Side-chain swaps in a minibinder against a protein tyrosine phosphatase

The target was a protein tyrosine phosphatase, a type of enzyme that removes phosphate from phosphorylated tyrosine.

Target sequence: MFERIIVVCLGNICRSPTAKFMLQQALPNKHVDSAGITAMVRDGKAWEMDAKARAIAEANGYSFAEHRAQQLNRELVANHDLILVMDNEQRNYIGQRYPEALAKTMLLGHWLNKKEIPDPFKRSDEVYQHVFELIEKSCNEWKTKL

Starting binder, a helical miniprotein of 65 residues: NNIELFKEVVREIEKNRGLLTKKQRKVLYLAAELRLEDGANDEKAFEEILKTMKIIVEQNKKKKQ

The two are predicted to dock like this:
Amino acid sequence: MFERIIVVCLGNICRSPTAKFMLQQALPNKHVDSAGITAMVRDGKAWEMDAKARAIAEANGYSFAEHRAQQLNRELVANHDLILVMDNEQRNYIGQRYPEALAKTMLLGHWLNKKEIPDPFKRSDEVYQHVFELIEKSCNEWKTKL
Amino acid sequence: NNIELFKEVVREIEKNRGLLTKKQRKVLYLAAELRLEDGANDEKAFEEILKTMKIIVEQNKKKKQ
Repeated sequence: MFERIIVVCLGNICRSPTAKFMLQQALPNKHVDSAGITAMVRDGKAWEMDAKARAIAEANGYSFAEHRAQQLNRELVANHDLILVMDNEQRNYIGQRYPEALAKTMLLGHWLNKKEIPDPFKRSDEVYQHVFELIEKSCNEWKTKL
Repeated sequence: NNIELFKEVVREIEKNRGLLTKKQRKVLYLAAELRLEDGANDEKAFEEILKTMKIIVEQNKKKKQ
């Protein structure tokens, strides 16, 4: 069984923290983490979850713990059984940088006909809401596979 | 079909057992099992699993040297 899951997006402040918290809540007996390909860590300070992404999740009944962005690295890749990415560009990055991990790297939206999940950062409230719904649907499908 | 491709992955895992850690064999098997459940014929996905296994085997051979 998959026991250690890491969700990856670009900055690790909008998409992957949302998915991490949703999956961890749905799968309390698993270890779920998140990271960014170019994580929002500036001057040694890791950013918190994006305020709009958190607000939408809270408005939909989720209670998310504290989050700090973290940079994806080889140790995180090696220590997780499954890597979930937002789009094929991110999957290709994993395949090029960590080719040994490609087989365990799948789209978060794999079970929604391999739907890619766009980056909502700095976009409209409507885009943030749309992305939230895609992530929620994706995590609900993954719950039944894990 | 996905069943035959899955069986091929299992055979290759066993063929390379001495060059794959227990954790690596588990992850490769589970990755193949997920694709078997996909419901669609996904020959490309199984080819990626086999290619990944070859990369892991080569990396592990270098660590033994």

The site combined the target's N-terminus with residues from its helices, strands and loops. Its nonpolar side chains included M1, F2, A103, M106, W111 and W142, and its charged ones D81, R91, E100, K104 and K114. The binder faced this surface with its second and third helices and the loop between them. All structures and effects on binding described here were predicted by computation, and none was measured.

1. The first round made the swap D38F in the binder's second helix, and the variant ranked far worse than the starting design. The aspartate had hydrogen-bonded to target H110 and rested against target W111. With phenylalanine, the binder could not be placed reliably on the target. The ring could not reproduce that hydrogen bond and needed more room, either of which may have outweighed any benefit from an aromatic neighbour. The aspartate was kept.

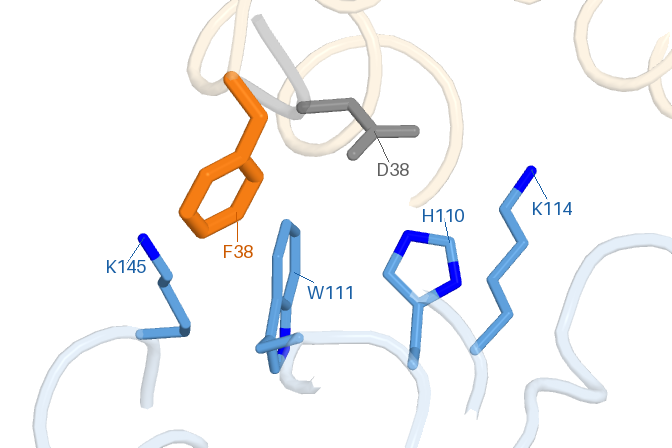
D38F, laid onto the earlier design's pose near target H110, W111, K114 and K145, with the old side chain gray, the new one orange and target residues blue. In every panel, a dashed line is a polar contact in that particular model; the discussion ignores those that don't recur across predictions.

2. K23R, early in the second helix, ranked better and became the best design so far. The lysine had hydrogen-bonded to the backbone of target A78. The arginine instead bonded to the backbone of target N79, lay against that residue and formed a salt bridge with target D81, which binder K26 now also reached. Its broad guanidinium group can serve several acceptors at once, which probably compensated for the nearby positive charge of target R4.

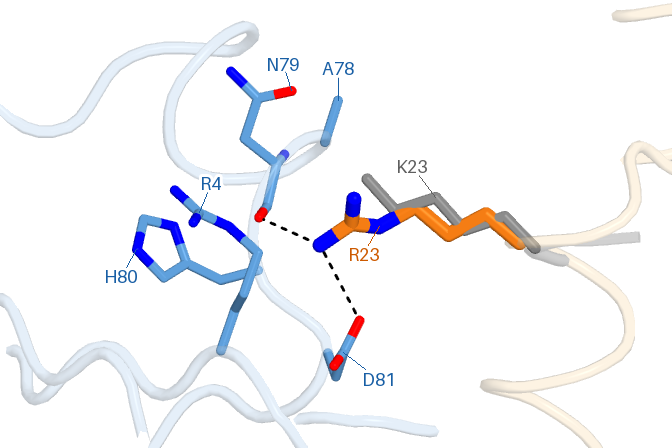
K23R beside target R4, A78, N79, H80 and D81.

3. Tried again, now alongside R23, D38F ranked far worse than the best design so far. The aspartate's hydrogen bond to target H110 was once more given up, and no dependable model of the complex emerged. Arginine at the other end of the helix evidently could not offset the swap, so D38 stayed.

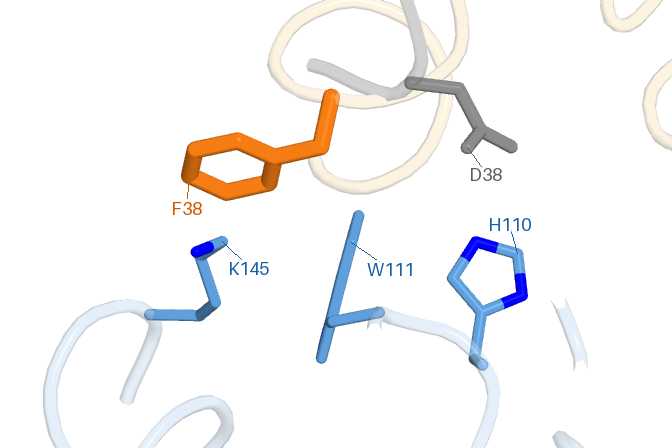
D38F with target H110, W111 and K145.

4. Two swaps in the second helix, L28M and L30M, together ranked worse and were dropped. Binder L28 had only grazed target A103, and M28 made no lasting contact with the target. M30 lay against target M1 and F2, just as the leucine had. Elsewhere, binder K26 lost its salt bridge to target D81. The more flexible methionines may have supported the interface less well, but this round could not apportion the loss between them.

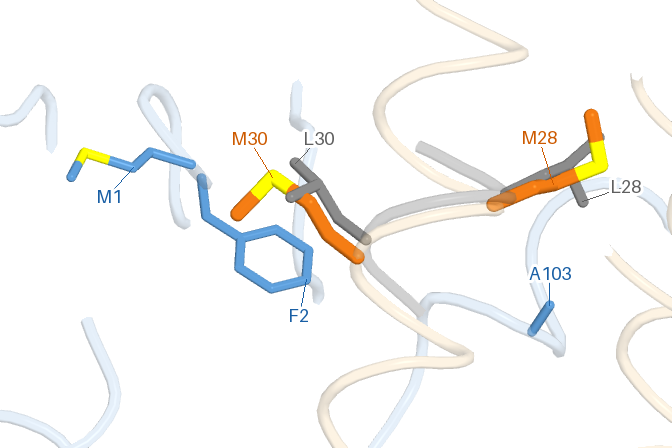
L28M and L30M with target M1, F2 and A103.

5. In the third helix, I56R ranked far worse. The isoleucine had leaned against target E100, and although arginine can in principle pair with a glutamate, the variant had no well-defined placement on the target. The position may have needed compact nonpolar contact with the carbon portion of E100, and the charge of nearby target K104 may also have been unfavorable. Isoleucine was retained.

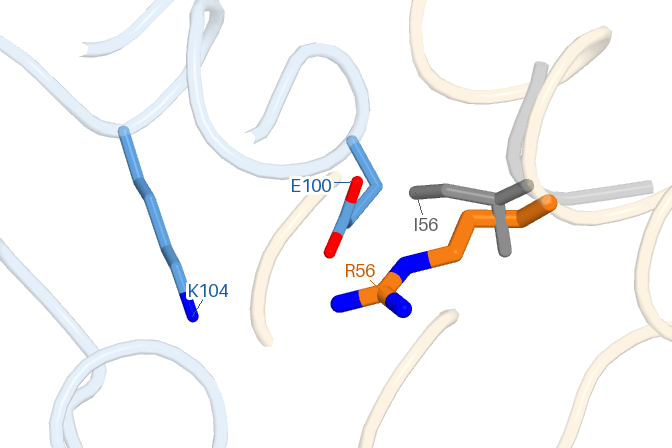
I56R near target E100 and K104.

6. R23I ranked far worse than the best design so far. The binder's arginine had engaged the backbone of target N79 and the carboxylate of target D81, whereas the isoleucine variant left the arrangement of the complex uncertain. Short, branched and unable to donate a side-chain hydrogen bond, isoleucine seemed poorly matched to a patch that both lysine and arginine had reached. R23 remained.

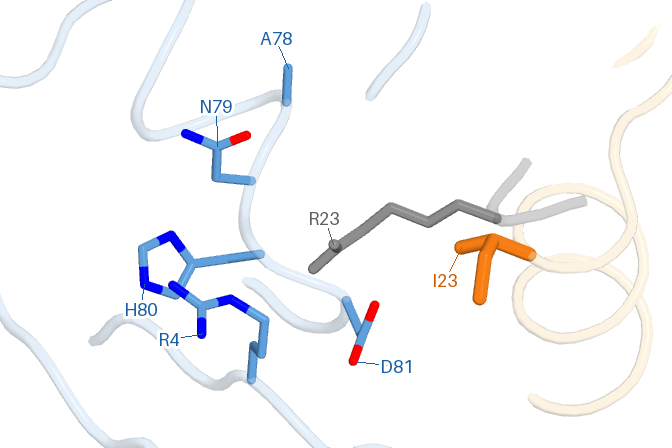
R23I with target R4, A78, N79, H80 and D81.

7. Combining V27I in the second helix with A40D in the following loop produced a design that ranked better, and both swaps were carried forward. I27 sat against target D81 and K104, as the valine had, while neither residue at binder position 40 held a persistent target contact. Binder E37 gained contact with target W111. Binder R23 moved its hydrogen bond from the backbone of target N79 to that of A78, leaving N79 and R4 and approaching the like charge of K104. The extra carbon at position 27 may have improved the fit, or D40 may have acted indirectly, but neither swap was tested alone.

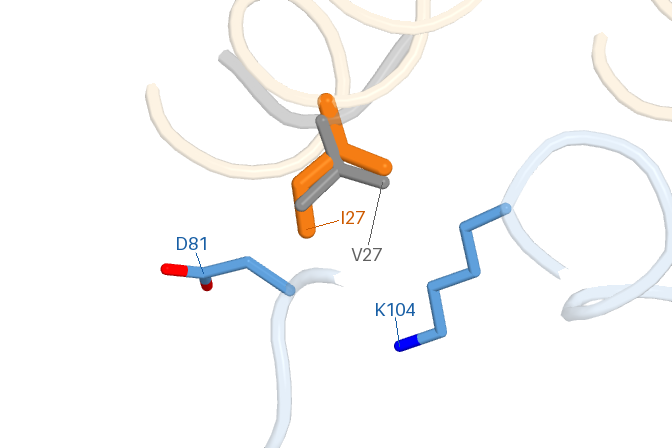
V27I beside target D81 and K104.

8. With T52Q in the third helix, the binder ranked far worse. The threonine had fitted against target E100 and A103 and hydrogen-bonded to the A103 backbone. Glutamine gave no trustworthy model of the complex. It is also polar, but its bonding group sits farther from the helix, so it plausibly overshot a space suited to a short hydroxyl-bearing side chain. The swap was discarded.

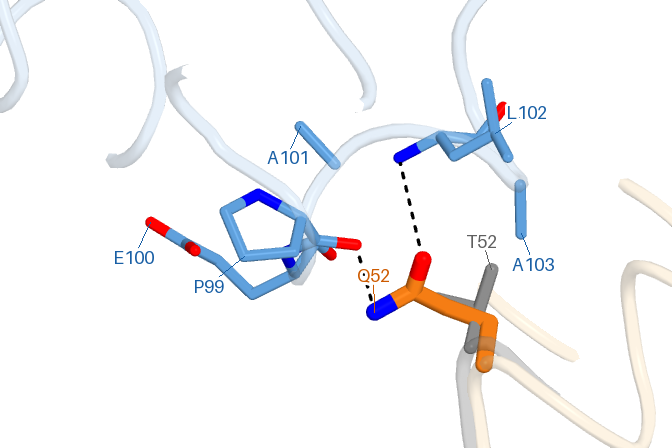
T52Q against target P99, E100, A101, L102 and A103.

9. L28M, this time on its own, ranked worse. The methionine made fuller contact with target A103 than the leucine's glancing one, but binder A31 lost its own contact with that residue. One contact thus appeared to have been traded for another. Because the earlier M28 had stayed clear of the target, the contacts offered no common explanation for the two results. Leucine was kept.

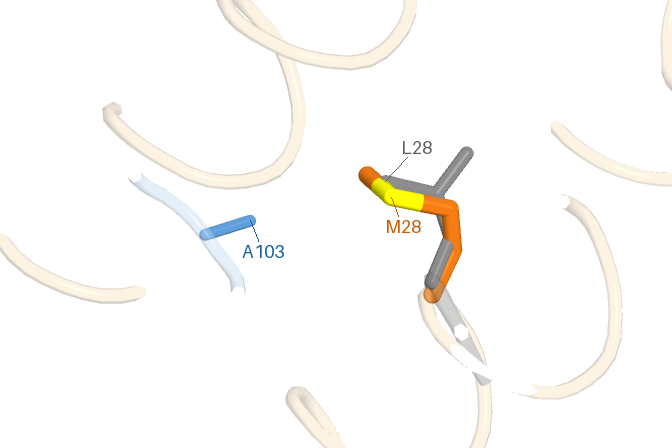
L28M next to target A103.

10. Reversing a charge near the start of the second helix with K22E left the ranking about the same. Neither the lysine nor the glutamate was in sustained contact with the target, which probably explained why this position, unlike its neighbour R23, tolerated a drastic change in chemistry. The best design so far kept K22.

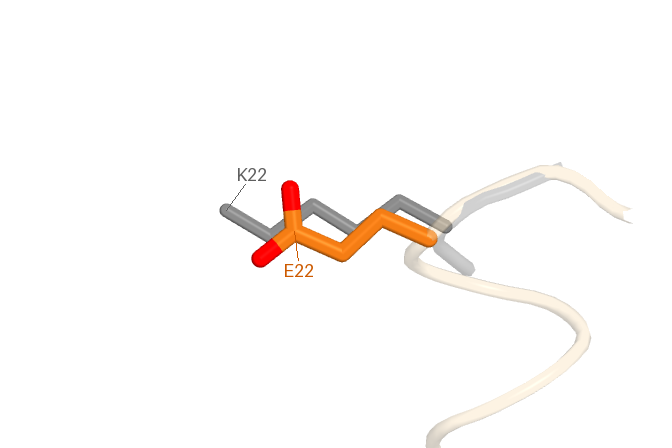
K22E, with no target residue close enough to be drawn.

11. R35L, in the second helix, ranked far worse. The arginine had lain against target M106, close to the like charge of target R91. Leucine removed that apparent repulsion but only brushed target M106 and H110. Binder A31 and E37 also lost contact with target A103 and W111, respectively, and binder Q59 lost its hydrogen bond to target E100. These scattered losses suggested that the long arginine helped seat both helices, and it was retained.

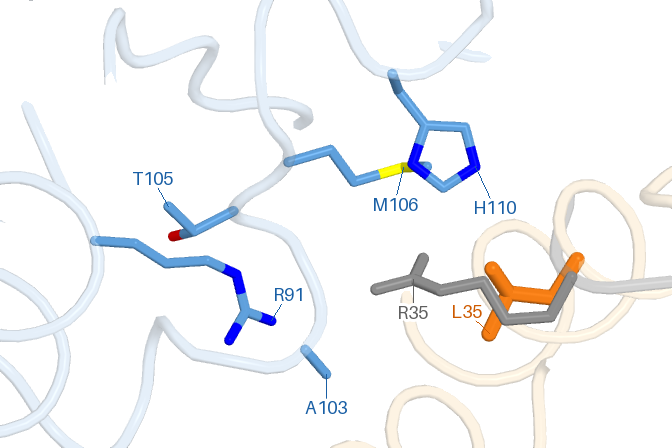
R35L among target R91, A103, T105, M106 and H110.

12. The swap R23L ranked far worse and was rejected. In the best design so far, the arginine hydrogen-bonded to the backbone of target A78 and paired with target D81, despite the nearby charge of target K104. Leucine, like isoleucine before it, left the binder without a reliable position. That two differently branched hydrocarbons fared alike pointed to a need for a long, positively charged hydrogen-bond donor.

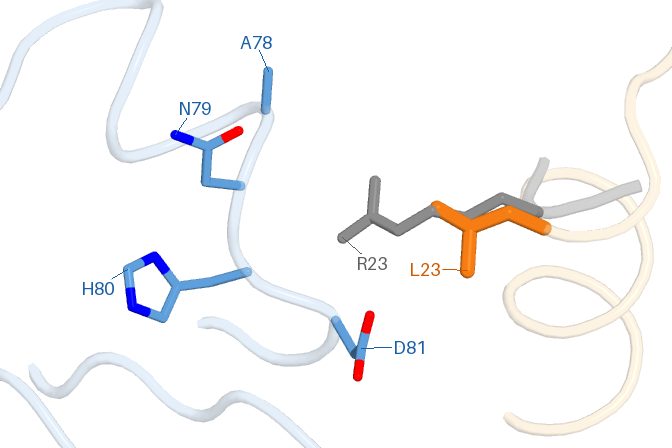
R23L with target A78, N79, H80 and D81.

13. A31I, in the middle of the second helix, ranked better and gave a new best design so far. The alanine had touched only target A103, whereas the isoleucine also reached target F2 and K104, apparently filling spare room with nonpolar surface. Binder R23 recovered its contact and backbone hydrogen bond with target N79, and lay near target R4 again instead of K104. Binder E37 lost contact with target W111, a change that did not cancel the gain.

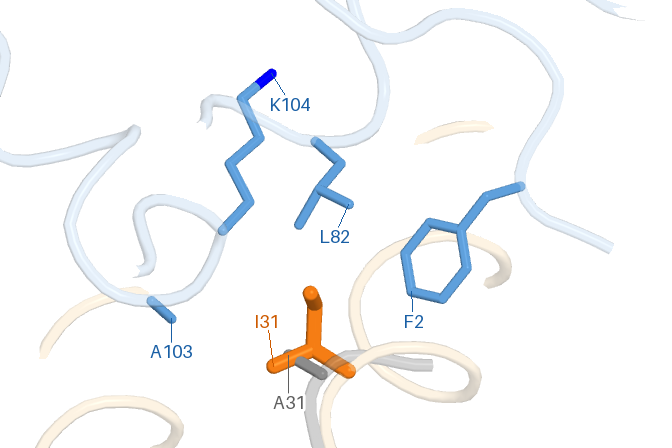
A31I among target F2, L82, A103 and K104.

14. One helical turn farther along, L34N ranked far worse. The leucine had nestled among target F2, M106, W111 and W142, and with asparagine the complex could not be modelled with confidence. A smaller, polar amide would cover this hydrophobic patch poorly and give up water with few hydrogen-bond partners in return, a likely reason for the result. L34 stayed.

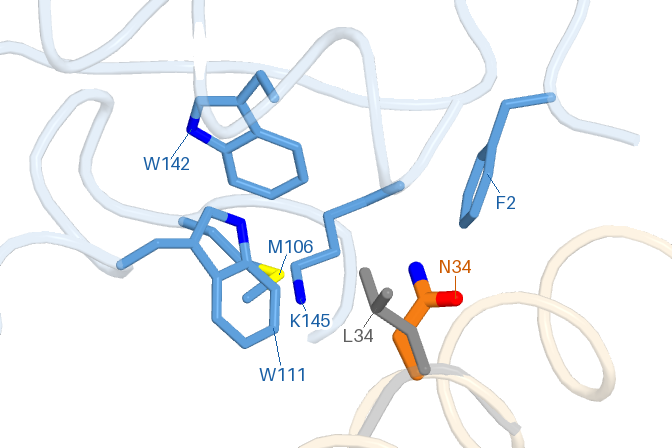
L34N, laid onto the earlier design's pose near target F2, M106, W111, W142 and K145.

15. The loop swap N41D ranked about level with the best design so far and was not adopted. Neither asparagine nor aspartate held a steady contact with the target. Although target K114 was in the vicinity, the added negative charge formed no lasting salt bridge with it.

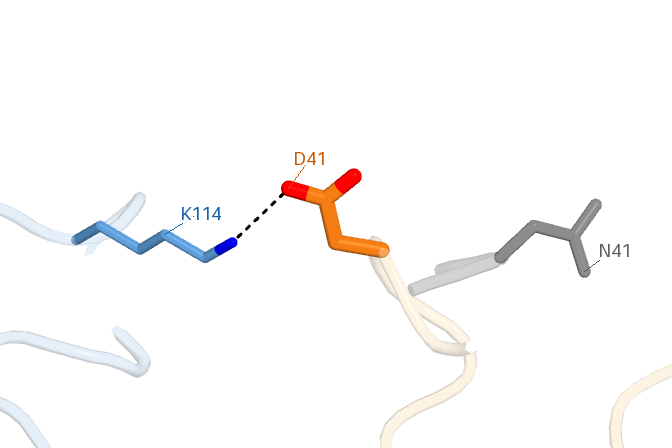
N41D near target K114.

16. L34I made little difference to the ranking. The isoleucine kept the leucine's contacts with target M106, W111 and W142 but no longer reached F2. Binder E37 regained contact with target W111, while binder R23 ceased to rest against target N79. Set beside L34N, this suggested that nonpolar bulk mattered more here than exact branching. Leucine remained in place.

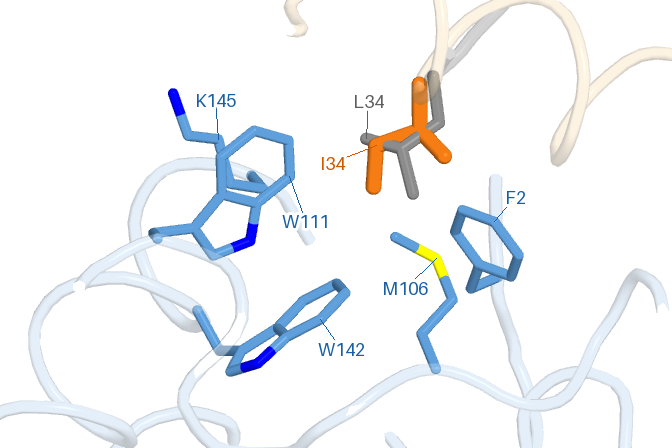
L34I with target F2, M106, W111, W142 and K145.

17. I56L, in the third helix, also ranked about the same and was not kept. Leucine rested against target E100 as isoleucine had, and the loss of the salt bridge between binder D42 and target K114 brought no clear penalty. Together with I56R, the result was consistent with a preference for a medium-sized aliphatic side chain.

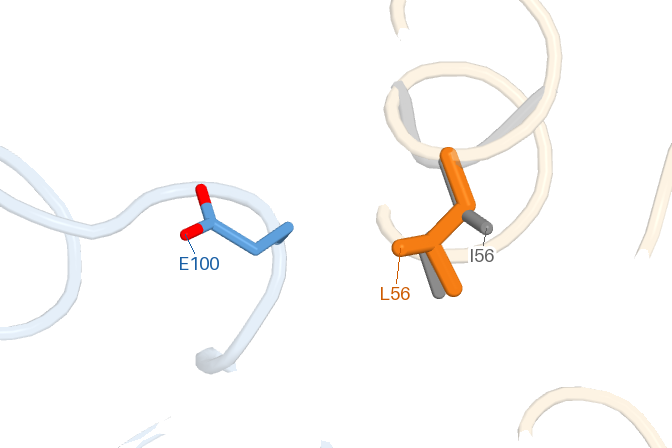
I56L beside target E100.

The best design overall was the one from round 13, carrying K23R, V27I, A31I and A40D. It ranked far better than the start, and its interface was predicted with confidence.

Final sequence: NNIELFKEVVREIEKNRGLLTKRQRKILYLIAELRLEDGDNDEKAFEEILKTMKIIVEQNKKKKQ

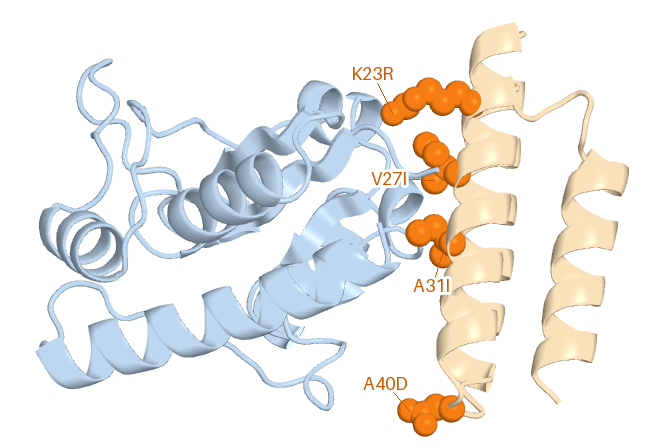
The whole final complex, with the target pale blue, the binder pale orange and the side chains that differ from the start as orange spheres.

Against this target, the predictions favored a nonpolar face on the binder's second helix with polar anchors at either end. That face called for isoleucine over alanine at position 31, against target F2, A103 and K104, and leucine or isoleucine at 34, against target M106 and the tryptophans. L30 and I27 extended it, although the advantage of I27 was seen only together with D40. The preferred anchors were arginine at 23, reaching target D81 and the A78 and N79 backbone, and aspartate at 38, bonding to target H110. R35 was worth keeping for its apparent support of the interface, despite neighbouring positive charges.

On the third helix, the models favored the short threonine at 52, bonded to the target A103 backbone, and isoleucine or leucine at 56, against target E100. Binder E48 and Q59 made polar contacts with target R91 and E100, respectively, but were never varied. The substitutions to avoid, as predicted, were aliphatic residues at 23, leucine at 35, phenylalanine at 38, asparagine at 34, glutamine at 52, arginine at 56 and, less severely, methionine at 28. Changing the charge at 22 or 41, which held no steady target contact, offered no computed advantage.